Seventeen variants of a minibinder for a CheW-like domain protein

The target is a CheW-like domain-containing protein from Pseudomonadota.

Target sequence: MSKRFNLREFQQSVLDRMQAQAAGGGSRVSTLGVQVGDESWLVDMADINEVMSPPPLTRVPLTKPWYCGVANVRGNLYSIVDISLYNGGAEIPHEGQSRVLLLGQKFAFNAGLLVSRVLGLRNATEWERTEQDGKVLLRDGSGQVWHKLEIAQLLQQPEFLQIGA

Starting binder, the first baseline: SDLEFADEFMKKIFKRLKEEGPESLAMEILFDAYAKLDELEDLKEEAETEEEKEEIEEQMKELKKLIKKLEEVIKELREKEKKKQ

Predicted complex (target, then binder):
């Protein structure tokens, strides 16, 4: 075994975050990295209320393929959307490493976004940023390209608001 | 053992986090924990022996416990914030 994950490394990262917060560094903006199909995406942490495994869904007839259905999450109903299908990609499995990002309460819209996996937080403040046609791409230090998912813009798209097929 | 030592240490961290916050820090830790869980799943799929697989599964079990505790911490922090309003 040439490489071994060590839970102590995770625990040390927790300590580092606690120490940075105590030193007054807690005002930085953090973004969550997720995988959508074969693409890497960033979502502002402030836009996400919760990350969870995909909940049981009730299918709704005559809706777009990317509209996965309705879920009851602790007594509240959420619309669950497959972001890969919405963007024209392949369907995300509802099991395994996939996760649902429940949108923040500030949007006043009970929705969850199905993503292929969670990649963890990224500090993209110094990454190279390119904007074209309203879409944001960022390049990290290794040269990997990331897409920015702007939740407010997504919720304003007429296509997103029309779930009927 | 190393796992017992780590567990007691994380209990102290989560207690402090539950008492003092902030929620954003707890959310950061939760998101990273989910990412680490996915890394462990990949390592399990690559494991060549049952002994390696069992070691990885034990670490996943411990990480899942930490995730559950952290979710409880976040829920309590949110409830405290609602009461202040």
């Amino acid at each position: 075994m040439s490489k071994r994950f060590n839970l102590r490394e995770f625990q040390q990262s927790v300590l580092d975050r606690m120490q940075a917060q105590a030193a007054g560094g807690g005002s930085r903006v953090s973004t969550l990295g997720v995988q959508v199909g074969d693409e890497s995406w960033l979502v502002d942490m402030a836009d996400i209320n919760e990350v969870m495994s995909p909940p049981p869904l009730t299918r709704v007839p005559l809706t777009k393929p990317w509209y996965c259905g309705v879920a009851n999450v602790r007594g509240n109903l959420y619309s669950i959307v497959d972001i890969s299908l919405y963007n024209g990609g392949a369907e995300i499995p509802h099991e395994g490493q996939s996760r649902v990002l429940l949108l923040g309460q500030k949007f006043a819209f009970n929705a969850g976004l199905l993503v292929s996996r969670v990649l963890g937080l990224r500090n993209a403040t110094e990454w190279e940023r390119t904007e074209q046609d309203g879409k944001v791409l960022l390049r990290d230090g290794s040269g990997q390209v990331w897409h920015k998912l702007e939740i407010a813009q997504l919720l304003q798209q007429p296509e997103f608001l029309q779930i009927g097929a | 053992s190393d796992l017992e030592f780590a567990d007691e240490f994380m209990k102290k961290i989560f207690k402090r986090l539950k008492e003092e916050g902030p929620e954003s820090l707890a959310m950061e830790i939760l998101f990273d924990a989910y990412a680490k869980l996915d890394e462990l799943e990949d390592l399990k799929e690559e494991a060549e022996t049952e002994e390696e697989k069992e070691e990885i599964e034990e670490q996943m079990k411990e990480l899942k416990k930490l995730i559950k505790k952290l979710e409880e911490v976040i829920k309590e922090l949110r409830e405290k914030e609602k009461k202040k309003q």

All structures and binding effects described here were computed by a prediction model; none was measured in a laboratory.

1. What happens when Asp32 to Leu is combined with Glu39 to Asn? Both residues lie on the binder's second helix. Asp32 forms a salt bridge with the target's Arg17, and its side chain hydrogen-bonds to the backbone of the target's Leu121. Glu39 has no lasting contact with the target. Result: the variant falls far behind in the prediction, and the baseline stands. The model no longer settles on a dependable pose, so no new contacts can be read. A likely factor is that leucine can replace neither the charge nor the hydrogen bond of Asp32.

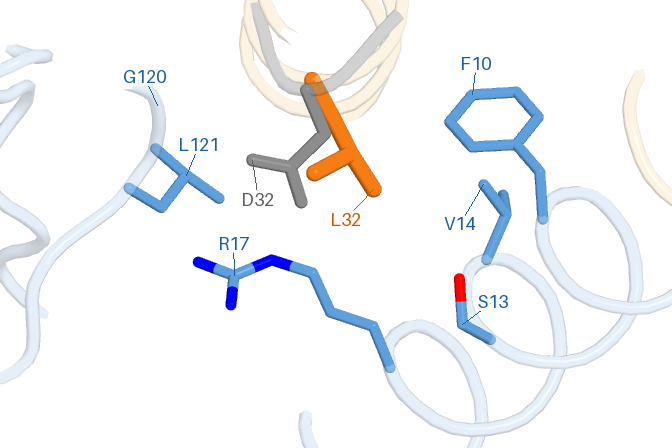
Asp32 to Leu, with the old side chain in gray, the new one in orange and target residues, including Arg17 and Leu121, in blue. Here and below, any dashes link polar atoms that lie close in one sampled model; the text counts only contacts that most of the models share.

2. Can the binder take Pro22 to Asn together with Glu28 to Thr? Pro22, in the loop between the first two helices, packs against the target's Gln21. Glu28, on helix 2, pairs with the target's Arg17 and Arg28, hydrogen-bonds to its Ser30, and packs on Arg17, Met45 and Leu121. Result: the variant is predicted to destabilize the complex severely, and the baseline is kept. Again there is no trustworthy pose to inspect. Threonine has no charge to offer the two arginines, which probably hurts, but the share due to Asn22 is unknown.

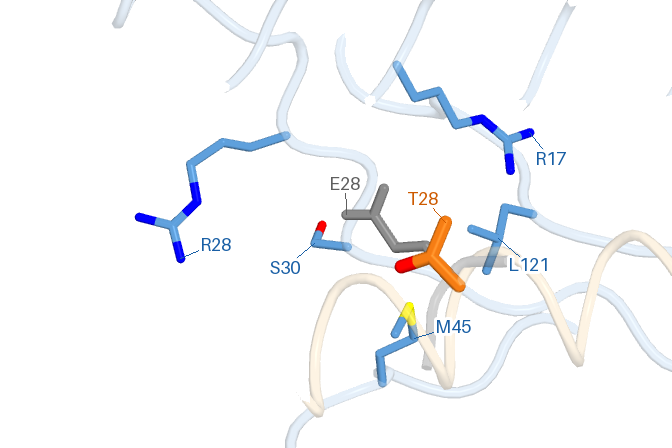
Glu28 to Thr, shown with target residues Arg17, Arg28, Ser30, Met45 and Leu121.

3. How does the complex respond to Asp2 to Ser plus Glu52 to Arg? Asp2, near the start of helix 1, makes a salt bridge with the target's Arg8. Glu52, on helix 3, has no steady partner. Result: the calculation favors neither design, so the baseline stays. Ser2 makes no lasting contact, and Arg52 ends up near the target's Arg4, a residue of like charge. Both changes look unfavorable on paper, and the contacts do not clearly explain why the prediction holds level.

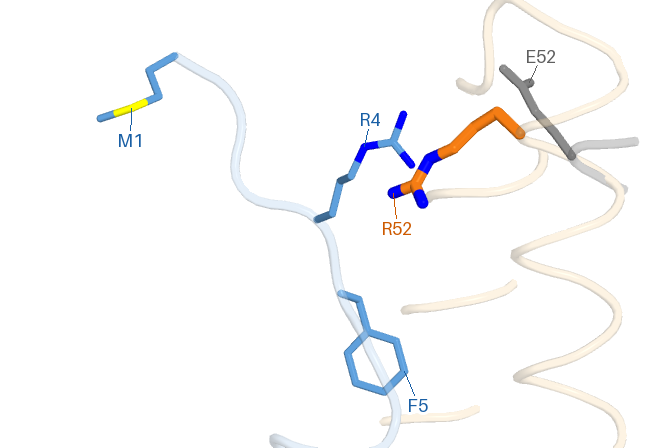
Glu52 to Arg, shown with target residues Met1, Arg4 and Phe5.

4. What do Leu40 to Ile and Gln59 to Leu do at the target's Phe5? Leu40, on helix 2, packs against that ring. Gln59, on helix 3, packs there too, and its side chain hydrogen-bonds to the backbone of the same residue. Result: the variant is expected to bind about as well as the baseline, which remains in place. Ile40 keeps only a light touch on the target's Phe5, while Leu59 still packs on it without the hydrogen bond. Retained greasy contact may offset the lost polar one.

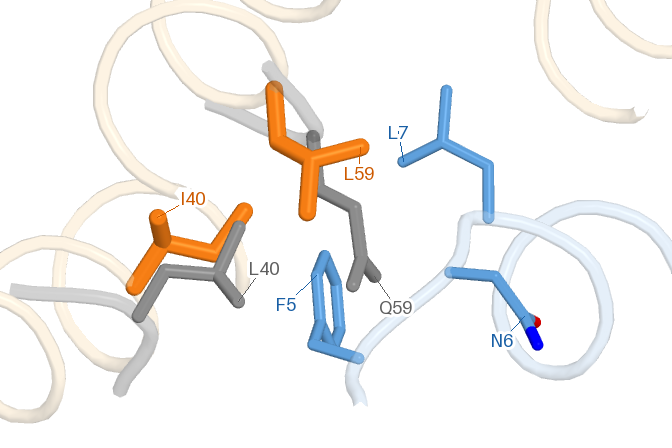
Gln59 to Leu and Leu40 to Ile, shown with target residues Phe5, Asn6 and Leu7.

5. Does the interface need the charges removed by Asp38 to Ser and Lys75 to Gln? Asp38, on helix 2, forms a salt bridge with the target's Arg99, packs on its Gln97, and bonds to Gln97 through its own backbone. Lys75, on helix 3, has no steady contact. Result: the variant comes out ahead in the prediction, and both edits carry forward. Ser38 hydrogen-bonds to Gln97 but gives up the salt bridge; Gln75 lightly touches the target's Glu50 and Arg74. Removing a positive charge near Arg74 may help, though the two edits cannot be separated.

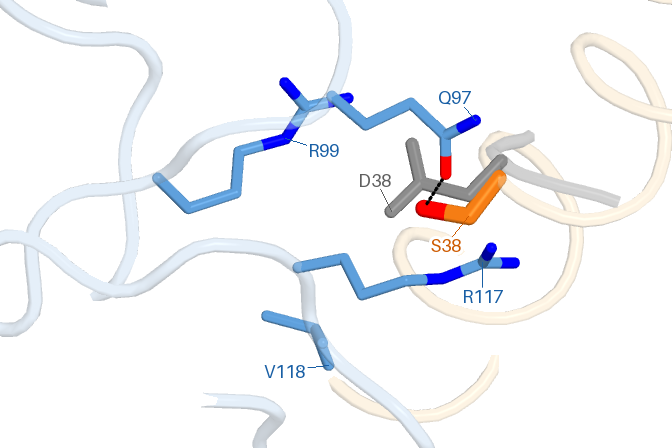
Asp38 to Ser, shown with target residues Gln97, Arg99, Arg117 and Val118.

6. What follows from Leu25 to Met and Asp32 to Asn, both on helix 2? Leu25 packs on the target's Arg17, Met18 and Gln21. In the current baseline, Asp32 has a salt bridge with Arg17. Result: the variant is predicted to stabilize the complex, and both edits join the baseline. Met25 keeps all three of its neighbors. Asn32 drops the salt bridge, packs on the target's Phe10, and hydrogen-bonds through its side chain to the backbone of Leu121. A neutral side chain that can still hydrogen-bond seems to suit this spot, although Met25 may contribute.

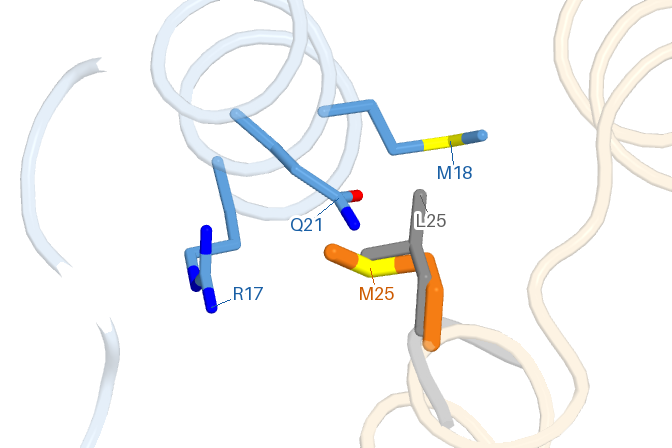
Leu25 to Met, shown with target residues Arg17, Met18 and Gln21.

7. Is there room for Ile29 to Met alongside Glu71 to Gln? Ile29, on helix 2, packs on the target's Val14. Glu71, on helix 3, lightly touches its Val51. Result: the calculation strongly disfavors the variant, and the baseline is unchanged. Locally little looks wrong: Met29 still packs on Val14, and the side chain of Gln71 gains a hydrogen bond to the backbone of Val51. On helix 1, however, binder residues Phe5, Phe9 and Lys12 each lose a packing contact, while Met10 and Ile13 gain one. These shifts do not fully explain so large a drop.

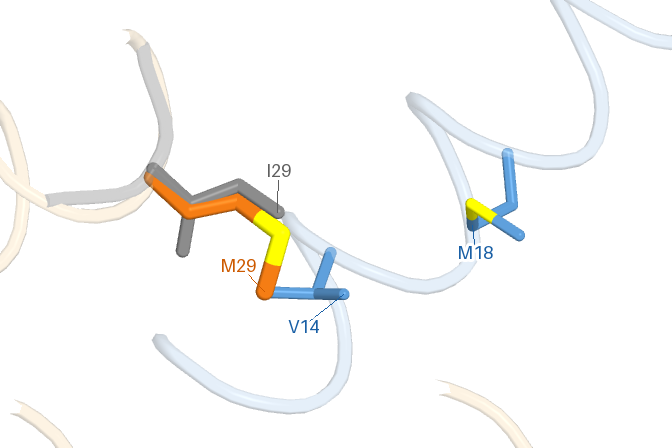
Ile29 to Met, shown with target residues Val14 and Met18.

8. How much do Ala33 to Gly and Tyr34 to Leu matter in the middle of helix 2? Ala33 packs on the target's Phe10, and Tyr34 packs on its Val51, Arg99 and Val118. Result: the variant is expected to be a weaker binder, so the baseline holds. Gly33 only grazes Phe10. Leu34 stays on the two valines but loses Arg99, perhaps because it lacks the broad aromatic ring of tyrosine. The pair was tested together, so the loss cannot be assigned to either edit.

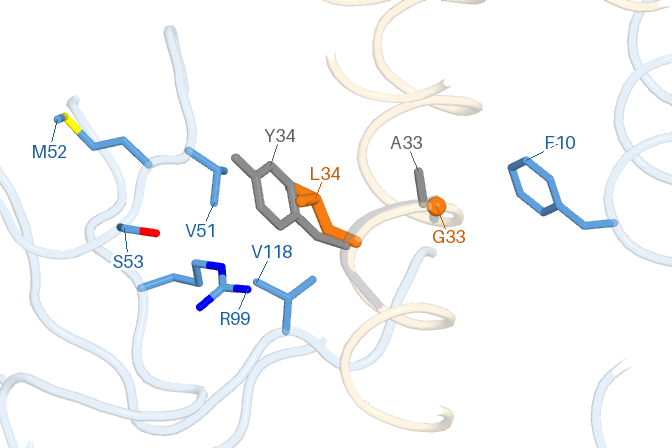
Tyr34 to Leu and Ala33 to Gly, shown with target residues including Phe10, Val51, Arg99 and Val118.

9. Can flexible or smaller greasy side chains serve, as in Phe5 to Met with Leu66 to Val? The binder's Phe5, on helix 1, packs on the target's Arg8 and Gln11. Leu66, on helix 3, lightly touches the target's Phe10. Result: the variant comes out behind in the prediction, and the baseline remains. Met5 finds no steady contact, whereas Val66 touches Phe10 much as leucine did. Losing the aromatic ring at position 5 is the likelier cause, but the binder's Arg16 also loses its hydrogen bond to the backbone of the target's Met18.

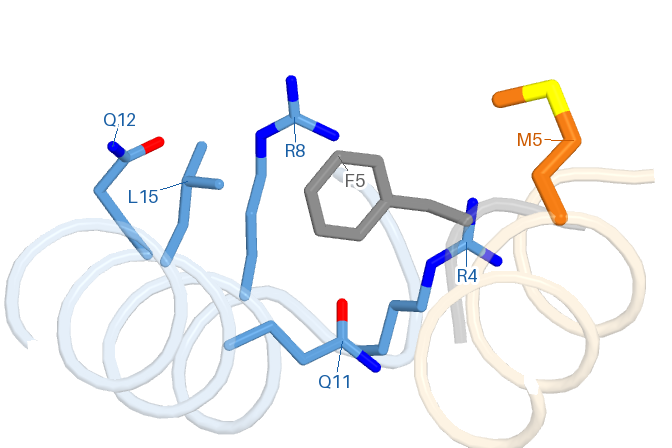
Phe5 to Met, shown with target residues Arg4, Arg8, Gln11, Gln12 and Leu15.

10. What if charge is reversed by Lys12 to Glu while Ser24 becomes Ala? Lys12, on helix 1, packs on the target's Leu15. Ser24, at the start of helix 2, lightly touches its Met45. Result: the variant is predicted to destabilize the complex, and the baseline is retained. Glu12 has no lasting contact, while Ala24 keeps the light touch. The binder's Phe5 also loses its packing on Arg8 and Gln11. Glutamate is shorter than lysine, which may be why it misses Leu15.

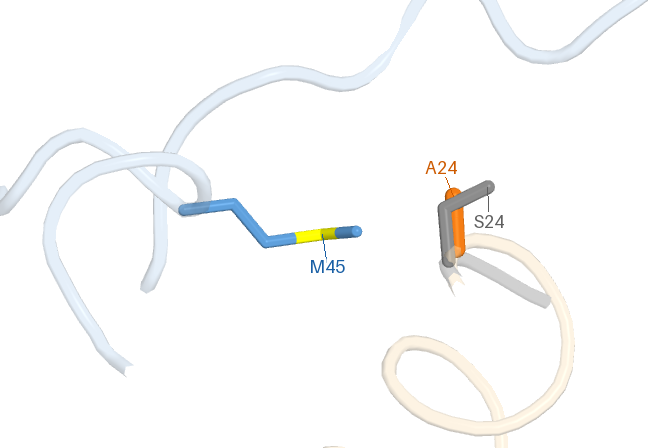
Ser24 to Ala, shown with target residue Met45.

11. Will helix 2 accept Tyr34 to Arg and Asp42 to Ser? Tyr34 packs on the target's Val51, Arg99 and Val118. Asp42 forms a salt bridge with its Arg117 and a hydrogen bond with its Gln97. Result: the variant is expected to be a much weaker binder, and the baseline stays. No reliable pose emerges, so the new contacts are unknown. Together the edits make the binder more positive opposite two target arginines, a plausible source of repulsion.

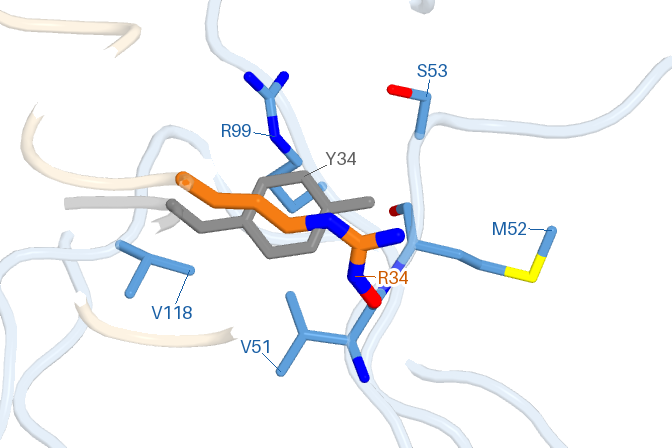
Tyr34 to Arg, shown with target residues Val51, Met52, Ser53, Arg99 and Val118.

12. Can larger side chains fit through Ala35 to Lys and Gln75 to Phe? Ala35, on helix 2, packs on the target's Leu119. Gln75, on helix 3, packs on its Arg74. Result: the variant lands far behind in the prediction, leaving the baseline as it was. Lys35 packs on Gly120 instead of Leu119, while Phe75 remains on Arg74. Other helix 2 residues lose contacts, including Met25 with Arg17 and Leu30 with Val51. A long, charged lysine probably fits poorly where a small alanine sat, though Phe75 is not cleared.

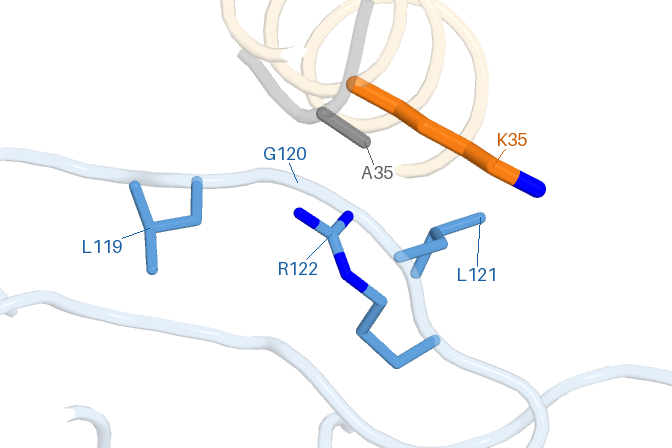
Ala35 to Lys, with the old binder laid onto the new pose, near target residues Leu119, Gly120, Leu121 and Arg122.

13. Do Phe5 to Tyr and Ser38 to Gly change the balance? The binder's Phe5 packs on the target's Arg8 and Gln11, and Ser38 packs on its Gln97. Result: the two designs are predicted to be nearly equal, and the baseline is kept. Tyr5 retains both neighbors and adds a hydrogen bond to the target's Gln12. Gly38 bonds to Gln97 through its backbone. Keeping the aromatic ring probably preserves the contact at position 5, but the extra hydrogen bond brings no visible gain.

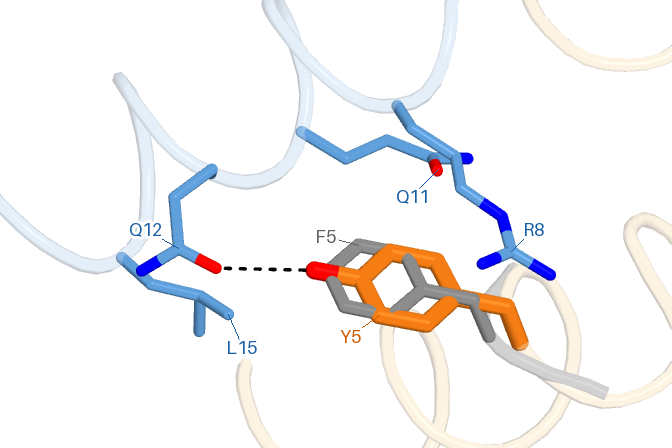
Phe5 to Tyr, shown with target residues Arg8, Gln11, Gln12 and Leu15.

14. What is the effect of trimming two greasy residues, Ile13 to Val and Phe31 to Val? Ile13, on helix 1, packs on the target's Met18. Phe31, on helix 2, packs on its Leu32, Met45, Ile48, Val51 and Leu121. Result: the variant is favored by the calculation, and both valines enter the baseline. Val13 still packs on Met18, and Val31 keeps every neighbor except Ile48. Nothing in the contacts accounts for the gain; a smaller side chain may simply fit with less crowding.

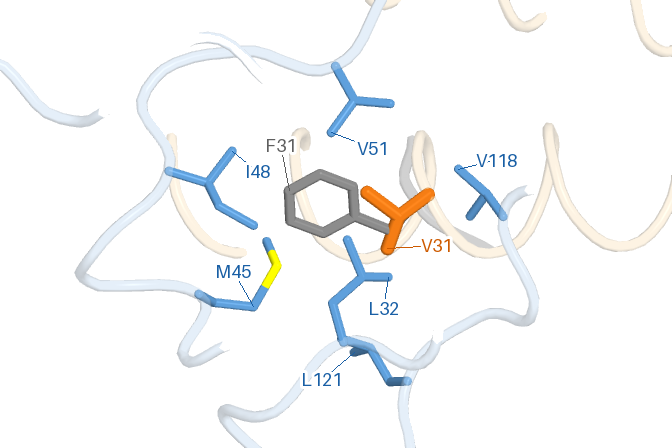
Phe31 to Val, shown with target residues including Leu32, Met45, Ile48, Val51 and Leu121.

15. Does added aromatic surface help, with Phe5 to Tyr and Lys36 to Phe? The binder's Phe5 again sits on the target's Arg8 and Gln11. Lys36, on helix 2, packs on the target's Phe10. Result: the calculation sees no real difference, and the baseline stays. Tyr5 keeps its packing and gains the hydrogen bond to Gln12, while Phe36 spreads over the target's Asn6, Leu7 and Phe10. The binder's Leu63 loses its packing on Leu7, which may cancel part of the benefit.

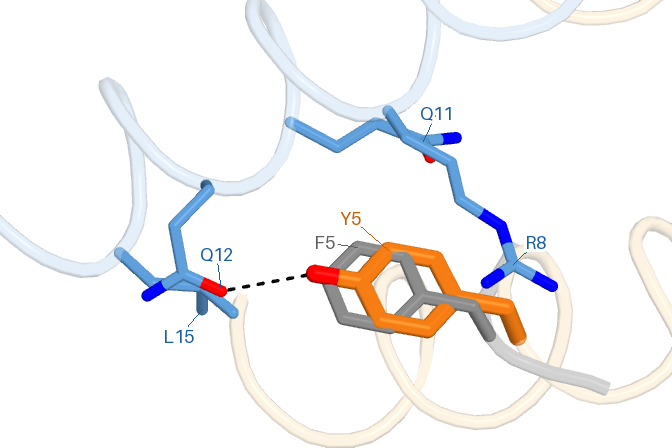
Phe5 to Tyr in the updated baseline, shown with target residues Arg8, Gln11, Gln12 and Leu15.

16. Can a ring replace the amide at Asn32 to His, alongside Asp2 to Ser? Asp2 now pairs with the target's Arg4 and Arg8. Asn32 packs on the target's Phe10, and its side chain hydrogen-bonds to the backbone of Leu121. Result: the variant is predicted to destabilize the complex strongly, so the baseline holds. Ser2 has no steady contact. His32 still packs on Phe10 but hydrogen-bonds to Ser13, not Leu121. Since Asp2 to Ser was level within an earlier pair, His32 is the stronger suspect, though this is not proven.

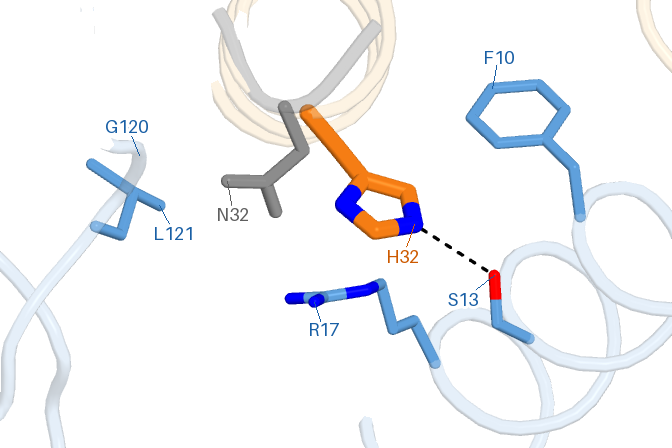
Asn32 to His, shown with target residues Phe10, Ser13, Arg17, Gly120 and Leu121.

17. What does Lys36 to Phe do when paired with Glu39 to Gln? Lys36 packs on the target's Phe10, and Glu39 has no steady contact. Result: the variant is expected to bind about as well as the baseline, which is retained. Phe36 packs on the target's Phe5, Asn6, Leu7 and Phe10, while Gln39 still contacts nothing steadily. As before, the binder's Leu63 loses Leu7, so the wider greasy contact may be partly an exchange.

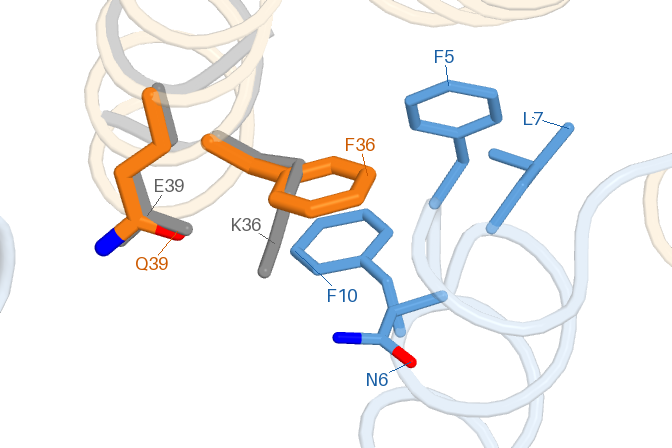
Lys36 to Phe and Glu39 to Gln, shown with target residues Phe5, Asn6, Leu7 and Phe10.

The overall best is the variant from trial 14, predicted to be a far stronger binder than the starting design. It carries Val13, Met25, Val31, Asn32, Ser38 and Gln75.

Final binder: SDLEFADEFMKKVFKRLKEEGPESMAMEILVNAYAKLSELEDLKEEAETEEEKEEIEEQMKELKKLIKKLEEVIQELREKEKKKQ

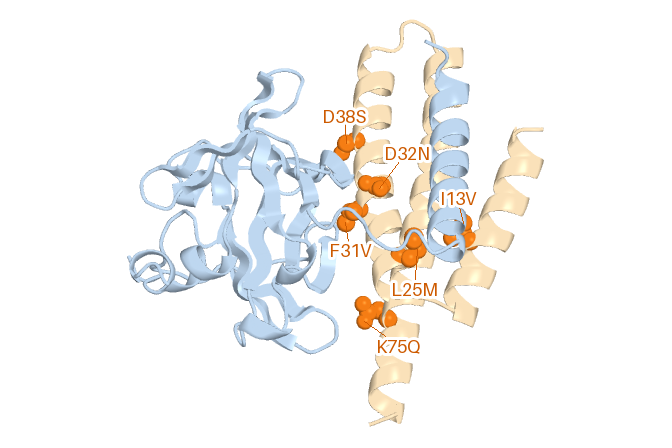
The whole final complex, with the target in pale blue, the binder in pale orange and the side chains that differ from the start as orange spheres.

What this target wants from a binder

The predictions favor a second helix that carries the center of the interface. Position 32 does best with asparagine, neutral and able to hydrogen-bond to the backbone of the target's Leu121; the pairs containing leucine or histidine there fall far behind. Position 34 favors tyrosine against Val51, Arg99 and Val118, and arginine looks especially risky near Arg99. Position 35 seems to want a small residue. Valine at 31 and methionine at 25 belong to improved pairs, so their separate value is unproven. Keeping Glu28 and Asp42 opposite target arginines is prudent, while position 38 works without its acid.

On the first helix, position 5 wants an aromatic ring: phenylalanine and tyrosine perform alike, and methionine loses its contacts. Lys12 and Ile29, the latter on helix 2, are best left alone, though both were tested only in pairs. Position 36 accepts lysine or phenylalanine with little difference.

The main things to avoid are losing the hydrogen bond at 32, adding positive charge beside the target's arginines, and placing a long side chain at 35. An added contact is no guarantee of a better prediction.